The binder covered the face of Magnetofaba australis thioredoxin around its active-site cysteines. This surface was mostly loops, with an exposed tryptophan, several prolines, stretches of backbone available for hydrogen bonding, and charged residues around the rim.

Target sequence: MPLTKAGLPAKCGRCNQTLPPTGPSVPIVIEQADFAEQTLNAYLPVLVDFWAPWCGPCRQMAPALDLLAQQMAGRLKVVKINTDENRSLANQFQIRSIPTLMLFNKGKLEATRSGALSEAQMRSWIVETFPFLEFDA

Starting minibinder, 70 residues: DYDHIYRPDEDELTEEERRELARLKRNYARQKYLLEKRGASEEDFERLNERMGRQMRRLFDRVEERKRRQ

Computed backbone of the complex, before any changes:
């Protein structure tokens, strides 16, 4: 809750100190009905993972996504979309392989990568796409 | 191949290939439902997912081989 609608840090009503940024610390599994709210209208940059439960590489990548969501809480949101349960959305984005990762900011698709990435590869790709983001050392 | 699974567009499949894909998905949904109903272990779901993944890869590899010959 500590960000304002404009993305600025909020302040504590009791002590007037600037609150740390907050946001989900785990990947959020969403469906097509929630896509606009959770991705396009999000106040944070969003990493979207298009996956399926039977996809081996998708499952192998999941721990890296969990760690990323934890490390980037309040700075970048991780969203997961099961392509088998959201075929219209997968078709809309022409998902030709899984996993496919997409980076959104301010409602715009900024980058796409096909294939599983390691944690290090994800971090490098995110910083390349969004130089304003900082990762803890 | 290690880092992804290719998914052909629906219009790239023959009718036979579409029928096979539909059959695989129906069986997966049925098996998943049965595991859920009996409270099966996470290991059982993992085995189901691995089997489905192999079946999907096999089908999609055949589609790619056919396309290369055409």
């Amino acid at each position: 809750m500590p960000l304002t609608k404009a993305g600025l840090p909020a302040k504590c009503g009791r002590c007037n100190q600037t609150l740390p940024p907050t946001g989900p610390s785990v990947p959020i599994v969403i469906e097509q009905a929630d896509f606009a709210e959770q991705t396009l209208n999000a106040y944070l940059p969003v990493l979207v993972d298009f996956w399926a439960p039977w996809c081996g590489p998708c499952r192998q990548m999941a721990p890296a996504l969990d760690l990323l969501a934890q490390q980037m809480a309040g700075r970048l949101k991780v969203v997961k979309i099961n392509t088998d349960e959201n075929r219209s959305l997968a078709n809309q984005f022409q998902i030709r392989s899984i996993p496919t990762l997409m980076l959104f900011n301010k409602g715009k698709l900024e980058a796409t990568r096909s294939g599983a990435l390691s944690e290090a590869q994800m971090r490098s790709w995110i910083v390349e796409t969004f130089p304003f983001l900082e990762f803890d050392a | 191949d290690y880092d992804h699974i290719y998914r052909p567009d629906e219009d790239e499949l023959t009718e036979e290939e579409r029928r096979e894909l539909a059959r695989l998905k129906r069986n997966y949904a049925r098996q998943k439902y049965l595991l859920e109903k009996r409270g099966a272990s996470e290991e059982d779901f993992e085995r189901l997912n691995e089997r489905m993944g192999r079946q999907m890869r096999r089908l999609f590899d055949r589609v790619e081989e056919r396309k290369r010959r055409q």

All structures and binding effects here were computed, and none was checked by experiment.

At the start, the binder's N-terminal loop lay along the target, with D3, I5 and R7 making backbone hydrogen bonds to target A116, I98 and R96, respectively. Its second helix set N49, M52 and M56 against target W54. Each design was made from the best one so far, which I call the baseline, and every substitution was in the binder.

## Design 1: Y2V

Against the target, the Y2V variant was predicted to perform on par with the baseline. This loop tyrosine only grazed target P57, and valine did the same. The aromatic ring apparently had little to contribute, and the starting design stayed in place.

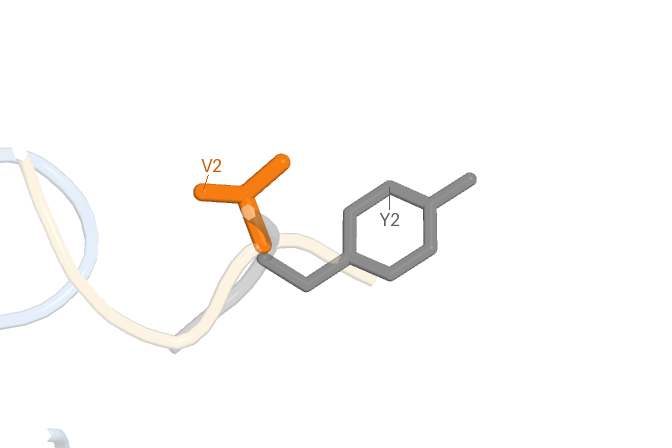
Y2V, with the old side chain gray and the new one orange; target residues, blue in close-ups, were too distant to draw here. Throughout, dashed lines are the polar contacts of just the one model drawn; the text counts only contacts that most of the models share.

## Design 2: D3Q and I5R

What D3Q and I5R did, basically, was sharply reduce predicted binding. Both original loop residues had hydrogen-bonded to the target's backbone, and I5 had also nestled against target W54, C55 and P57. The variant could not be placed reliably. Pushing a charge into that nonpolar patch seemed the likelier problem, though the two substitutions were not separated.

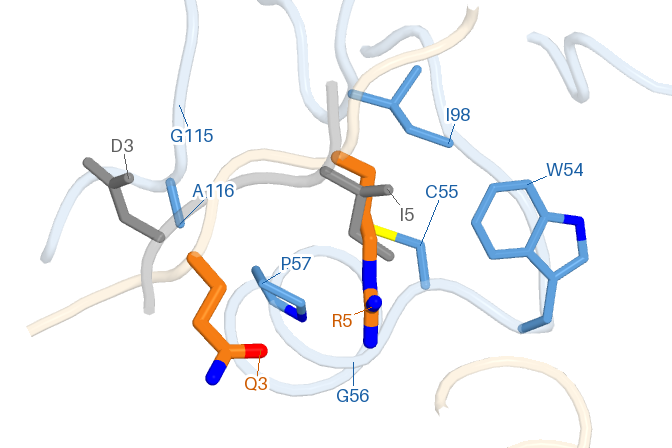
D3Q and I5R beside target W54, C55, P57, I98 and A116.

## Design 3: M52R

With M52R swapped in, the binder ended up weaker in the prediction. Arginine still leaned on target W54 from helix 2, as methionine had, and binder E10 even gained a salt bridge to target R87. The contacts therefore did not explain the loss, although a charged group may have suited this side of the tryptophan less well.

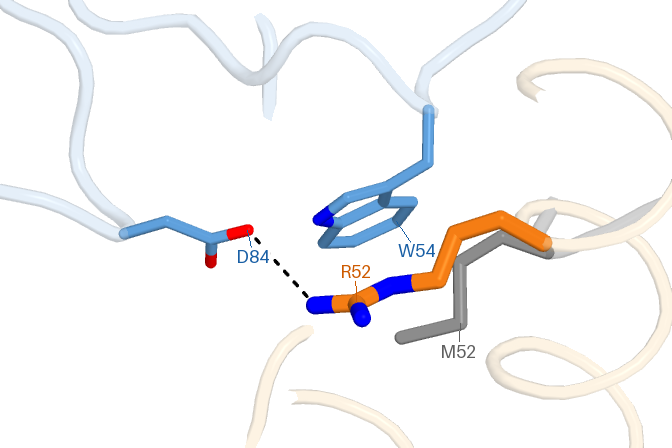
M52R with target W54 and D84.

## Design 4: M56W

After M56W, computed binding was far worse than the baseline's. Methionine had rested on target W54 from helix 2, whereas the tryptophan variant had no dependable bound arrangement. Methionine is slender and can bend around a neighbor, so I suspect the broad, rigid ring could not fit the same space.

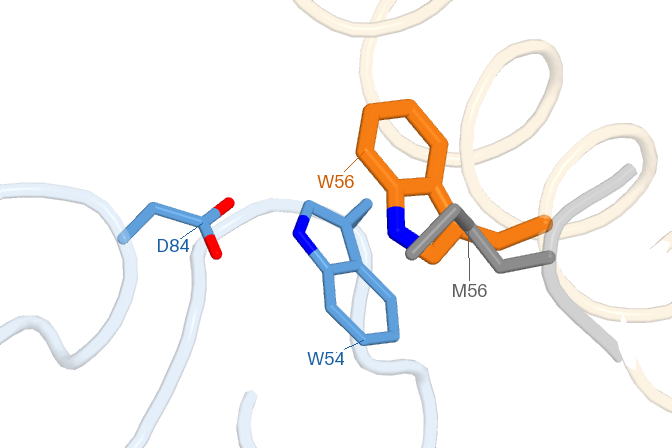
M56W with target W54 and D84.

## Design 5: E12D

Carrying E12D, the binder was expected to bind no differently from the baseline. Shortening this loop acid removed its salt bridge to target R96. Elsewhere, binder R7 gained a hydrogen bond to the target I95 backbone, and binder E46 lost its pairing with target R59. Either the changes offset one another or these salt bridges were worth little, and E12 was kept.

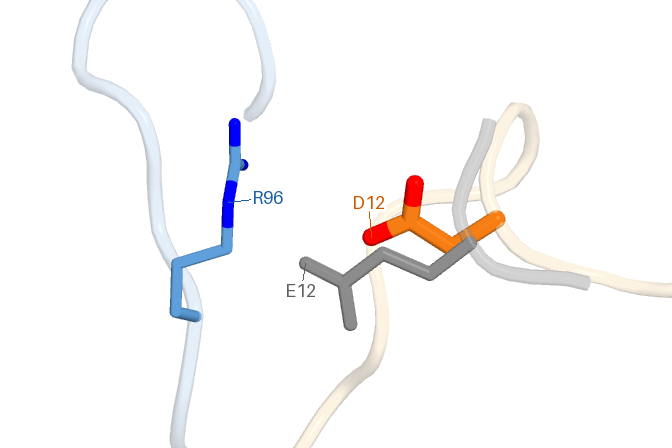
E12D with target R96.

## Design 6: D3H and H4Y

The variant with D3H and H4Y performed about as well as the baseline in the model. Loop position 3 kept its backbone hydrogen bond to target A116, and tyrosine took over histidine's contact with target S97. Both roles survived, which may explain the tie. New contacts from binder K25 to target D84 and binder Y28 to target P53 brought no clear advantage, and neither substitution was retained.

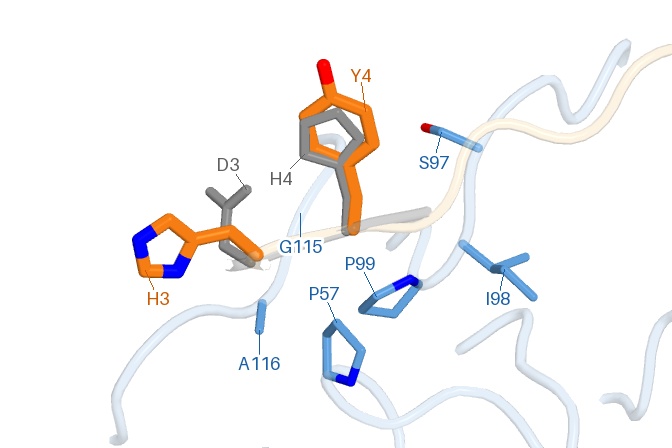
D3H and H4Y near target P57, S97, G115 and A116.

## Design 7: Y28M

Y28M reduced predicted binding. This helix 1 tyrosine had only brushed target P53 and W54, yet the methionine variant could not be positioned with confidence. Such light contacts did not account for the drop. The ring might have helped shape the binder's surface beside the tryptophan.

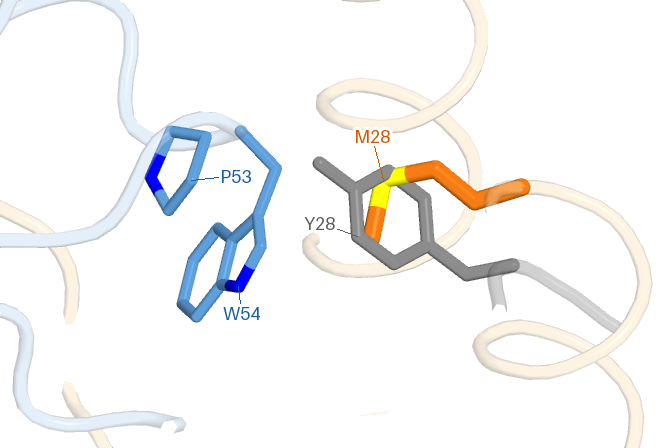
Y28M with target P53 and W54.

## Design 8: N49W

Putting in N49W gave a weaker binder, according to the model. Asparagine on helix 2 had sat against target P53 and W54. Tryptophan kept the P53 contact but touched target R59 in place of W54. The larger side chain probably had to point elsewhere, giving up a snug fit for a less useful one.

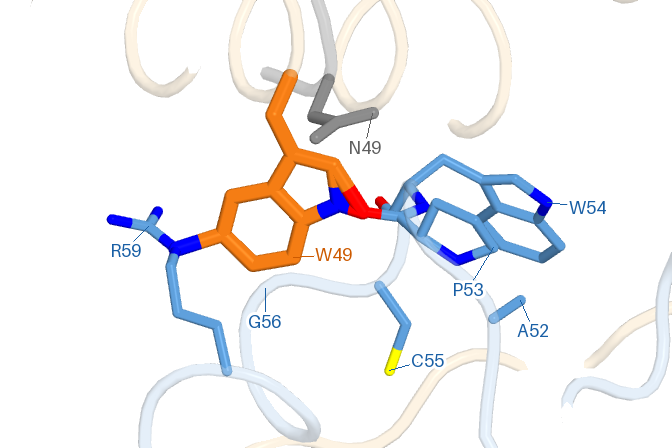
N49W beside target P53, W54 and R59.

## Design 9: Y2K and E12Q

After Y2K and E12Q, predicted binding was level with the baseline, which stayed unchanged. Lysine skimmed target P57 much as tyrosine had, while neutral glutamine gave up the salt bridge to target R96. Binder E10 paired with target R87, and binder E46 let go of target R59. Again, charge pairs seemed to come and go at little cost.

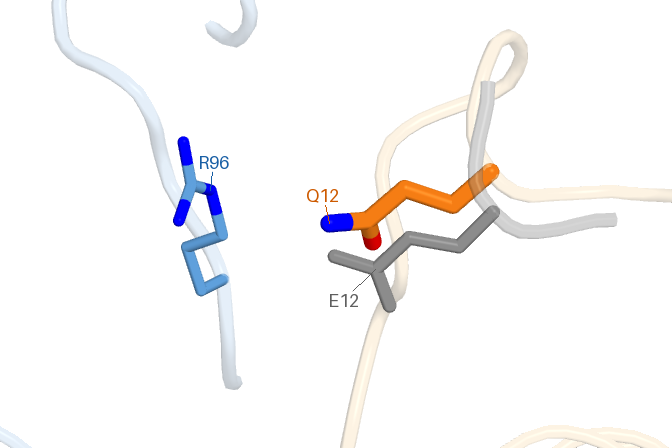
E12Q with target R96.

## Design 10: K32R

With K32R, the binder was probably no different from the baseline in modeled strength. Neither side chain made a lasting target contact from this helix 1 position, and the charge was conserved. The salt bridge between binder E10 and target R87 appeared again without evident benefit, and K32 stayed.

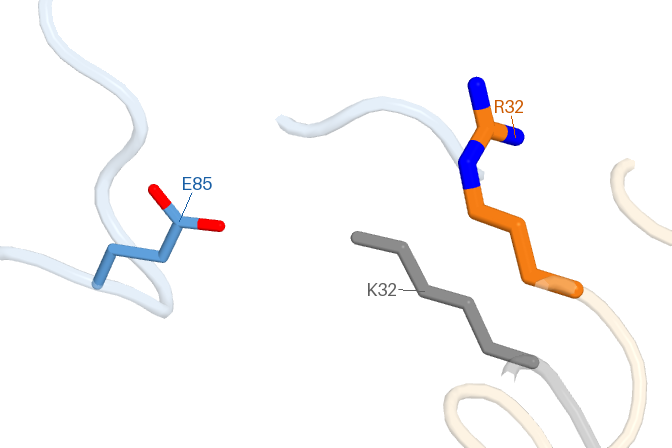
K32R with target E85.

## Design 11: I5F and K25R

Against the target, the variant with I5F and K25R was predicted to outperform the baseline. In the loop, phenylalanine kept the backbone hydrogen bond to target I98 and the packing against W54 and C55, though not P57. On helix 1, arginine remained near the like-charged target R87 but added a salt bridge to target D84.

Binder Y28 also settled onto target P53, while binder R7 bonded to the target I95 backbone and binder E10 to target R87. The bridge from binder E46 to target R59 was lost. Aromatic packing and arginine's ability to grip a carboxylate were both plausible reasons for the gain, but neither was isolated. Both substitutions entered the new baseline.

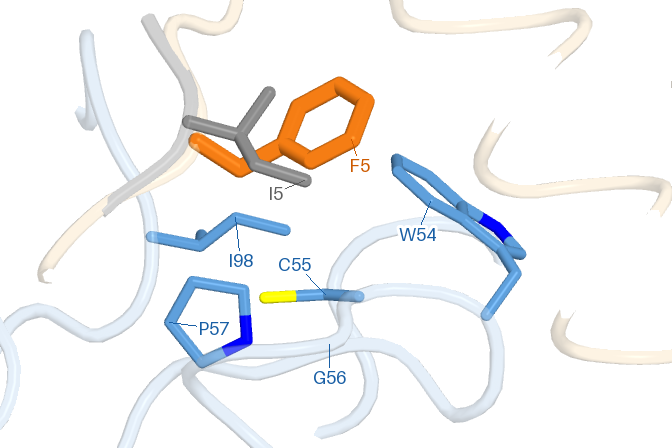
I5F beside target W54, C55, P57 and I98.

## Design 12: R25D

What R25D did was cut predicted binding severely. Arginine had paired with target D84 while sitting close to target R87, and the aspartate variant had no trustworthy placement. An acid might have looked attractive beside R87, but it probably repelled D84 as well as sacrificing the salt bridge.

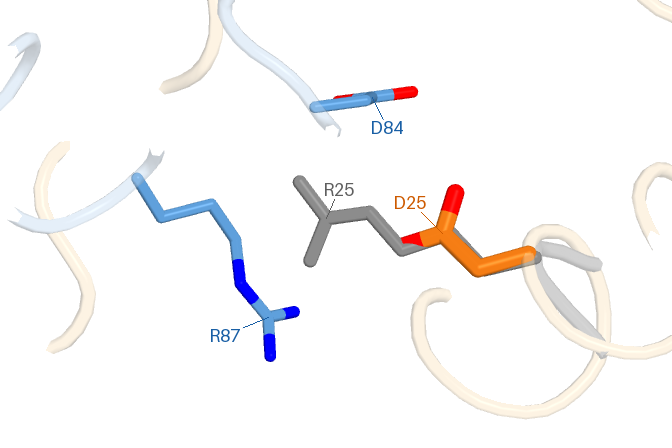
R25D, laid onto the earlier design's pose, with target D84 and R87.

## Design 13: E10H

With E10H swapped in, the binder was computed to bind just like the baseline. The loop glutamate's salt bridge to target R87 disappeared, and histidine found no stable partner. Exposed charge pairs compete with water, which could explain why this one was dispensable. E10 was kept.

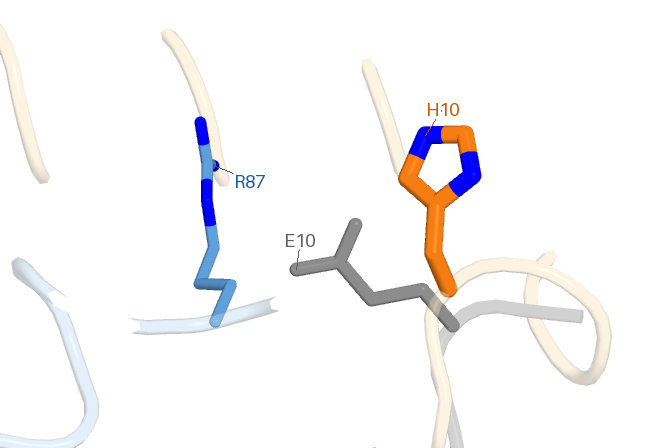
E10H with target R87.

## Design 14: E12K

Binding after E12K was predicted to match the baseline. Lysine lost the salt bridge to target R96 and made no persistent contact of its own. Shortening, neutralizing and now reversing this loop charge had all been tolerated, so the bridge seemed to matter little. The baseline did not change.

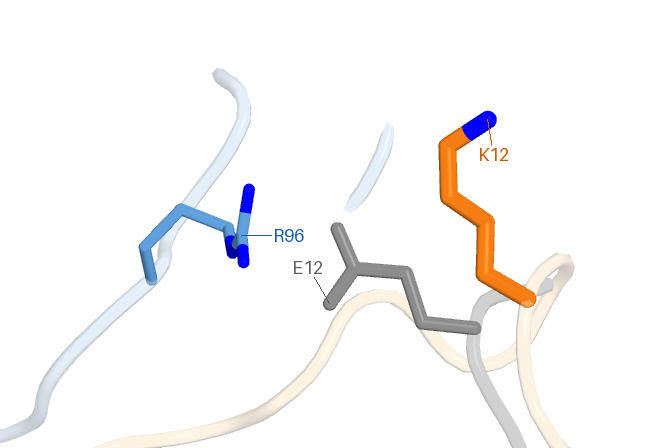
E12K with target R96.

## Design 15: D3P and R25Q

Carrying D3P and R25Q, the binder was expected to be weaker than the baseline. Proline preserved the backbone hydrogen bond to target A116 and added packing against target P57, while binder Y2 picked up target R113, G115 and L117. Glutamine replaced the salt bridge with hydrogen bonds to target D84 and R87. Losing the positive charge may have outweighed the new contacts, but proline could also have strained the loop.

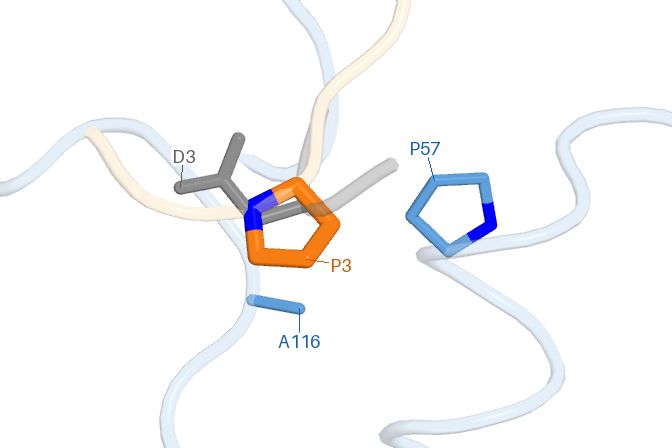
D3P with target P57 and A116.

## Design 16: R7I

R7I boosted predicted binding. Isoleucine kept this loop position's backbone hydrogen bond and packing with target R96, lost the hydrogen bond to the target I95 backbone, and added packing against target S97 and I98. Binder E10 also lost its bridge to target R87. A compact, branched hydrophobe probably fitted better here, and it removed a positive charge from beside R96. R7I was carried forward.

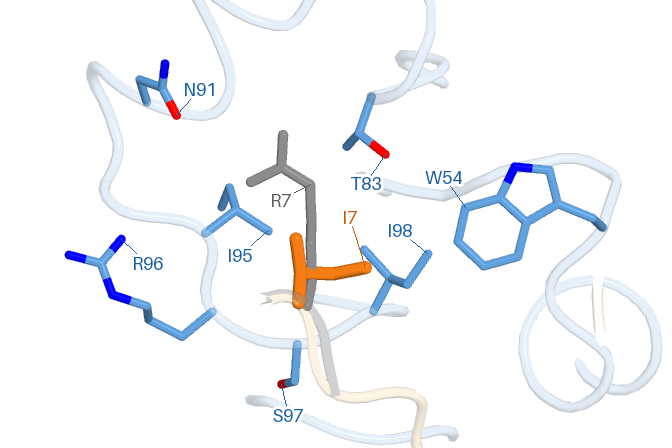
R7I among target W54, I95, R96, S97 and I98.

## Design 17: M56R

Swapping in M56R left the binder level with the baseline in the prediction. Arginine maintained the contact with target W54 and added a salt bridge to target D84. Its flexible stem could presumably mimic methionine where tryptophan could not, while the new bridge may only have repaid the cost of taking a charge out of water. M56 stayed.

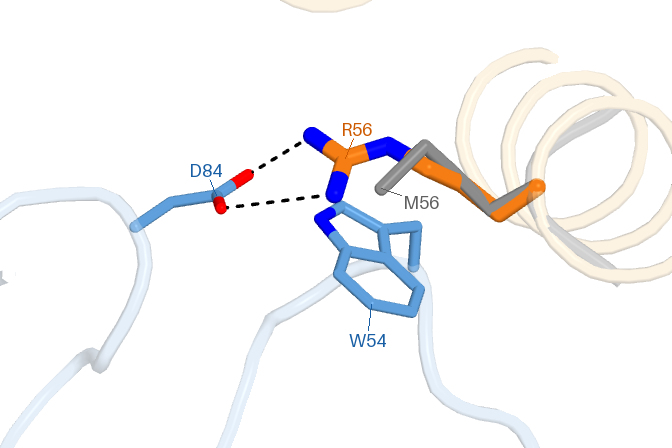
M56R with target W54 and D84.

## Design 18: H4R

After H4R, modeled binding was better than the baseline's. By this stage, the loop histidine made only glancing contact with target P57, S97, I98 and G115. Arginine lay against target S97, S114 and G115, although binder F5 lost its contact with target C55. No new salt bridge appeared, so reach and packing seemed a likelier explanation than charge. H4R joined the baseline.

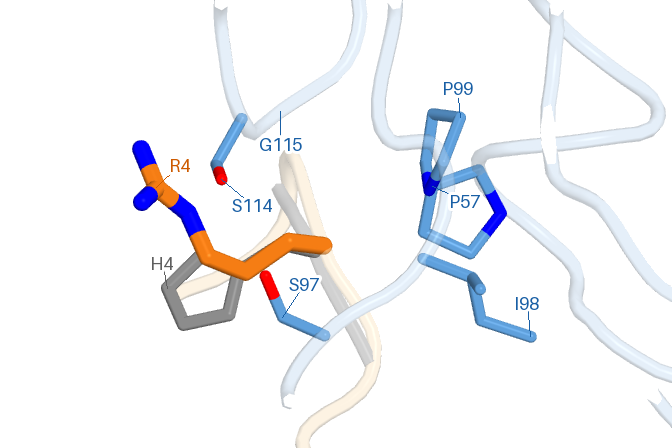
H4R beside target P57, S97, I98, S114 and G115.

## Design 19: D3L

Carrying D3L, the binder was predicted to be no different from the baseline. Leucine kept the backbone hydrogen bond to target A116, while binder R4 slipped off target S114. As with histidine earlier, the main chain appeared to do the work at this loop position, and D3 was retained.

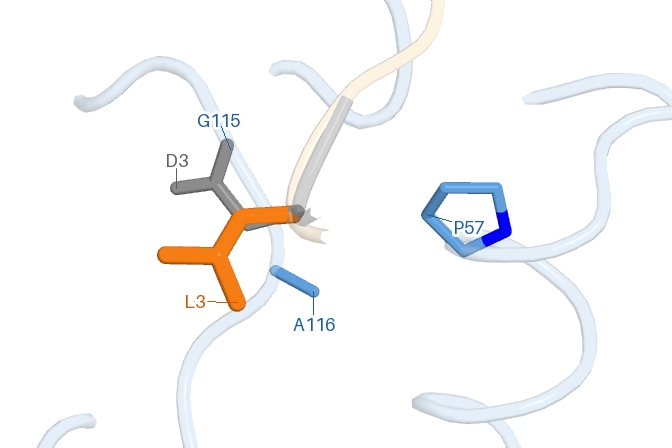
D3L with target P57, G115 and A116.

## The resulting binder

The best overall was design 18, which carried H4R, I5F, R7I and K25R. It was predicted to bind far better than the starting design, and its interface was modeled with confidence.

Final sequence: DYDRFYIPDEDELTEEERRELARLRRNYARQKYLLEKRGASEEDFERLNERMGRQMRRLFDRVEERKRRQ

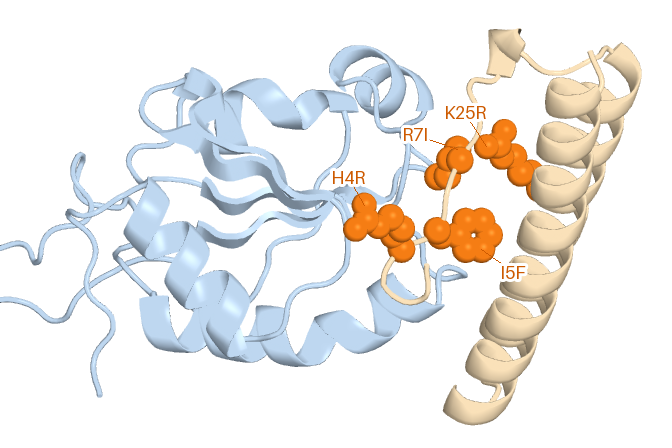
The whole final complex, with the target pale blue, the binder pale orange, and side chains that differ from the start as orange spheres.

The predictions favored a binder loop that paired its backbone with target A116, I98 and R96 through positions 3, 5 and 7. Along it, they favored a long side chain at 4, a hydrophobic one at 5 and a branched nonpolar one at 7. Around target W54, they favored keeping binder Y28, a compact N49, a nonpolar M52 and a flexible chain at 56, either methionine or arginine. At binder position 25, they leaned toward a positive charge able to reach target D84, despite the nearby R87.

The choices to avoid were tryptophan at binder positions 49 or 56, arginine at 52, methionine at 28, an acid at 25 and probably a charge at 5. Binder positions 2, 10, 12 and 32 tolerated what was tried, and position 3 accepted histidine or leucine. Overall, the models favored backbone pairing and well-fitted packing around the target's tryptophan over extra salt bridges at the rim.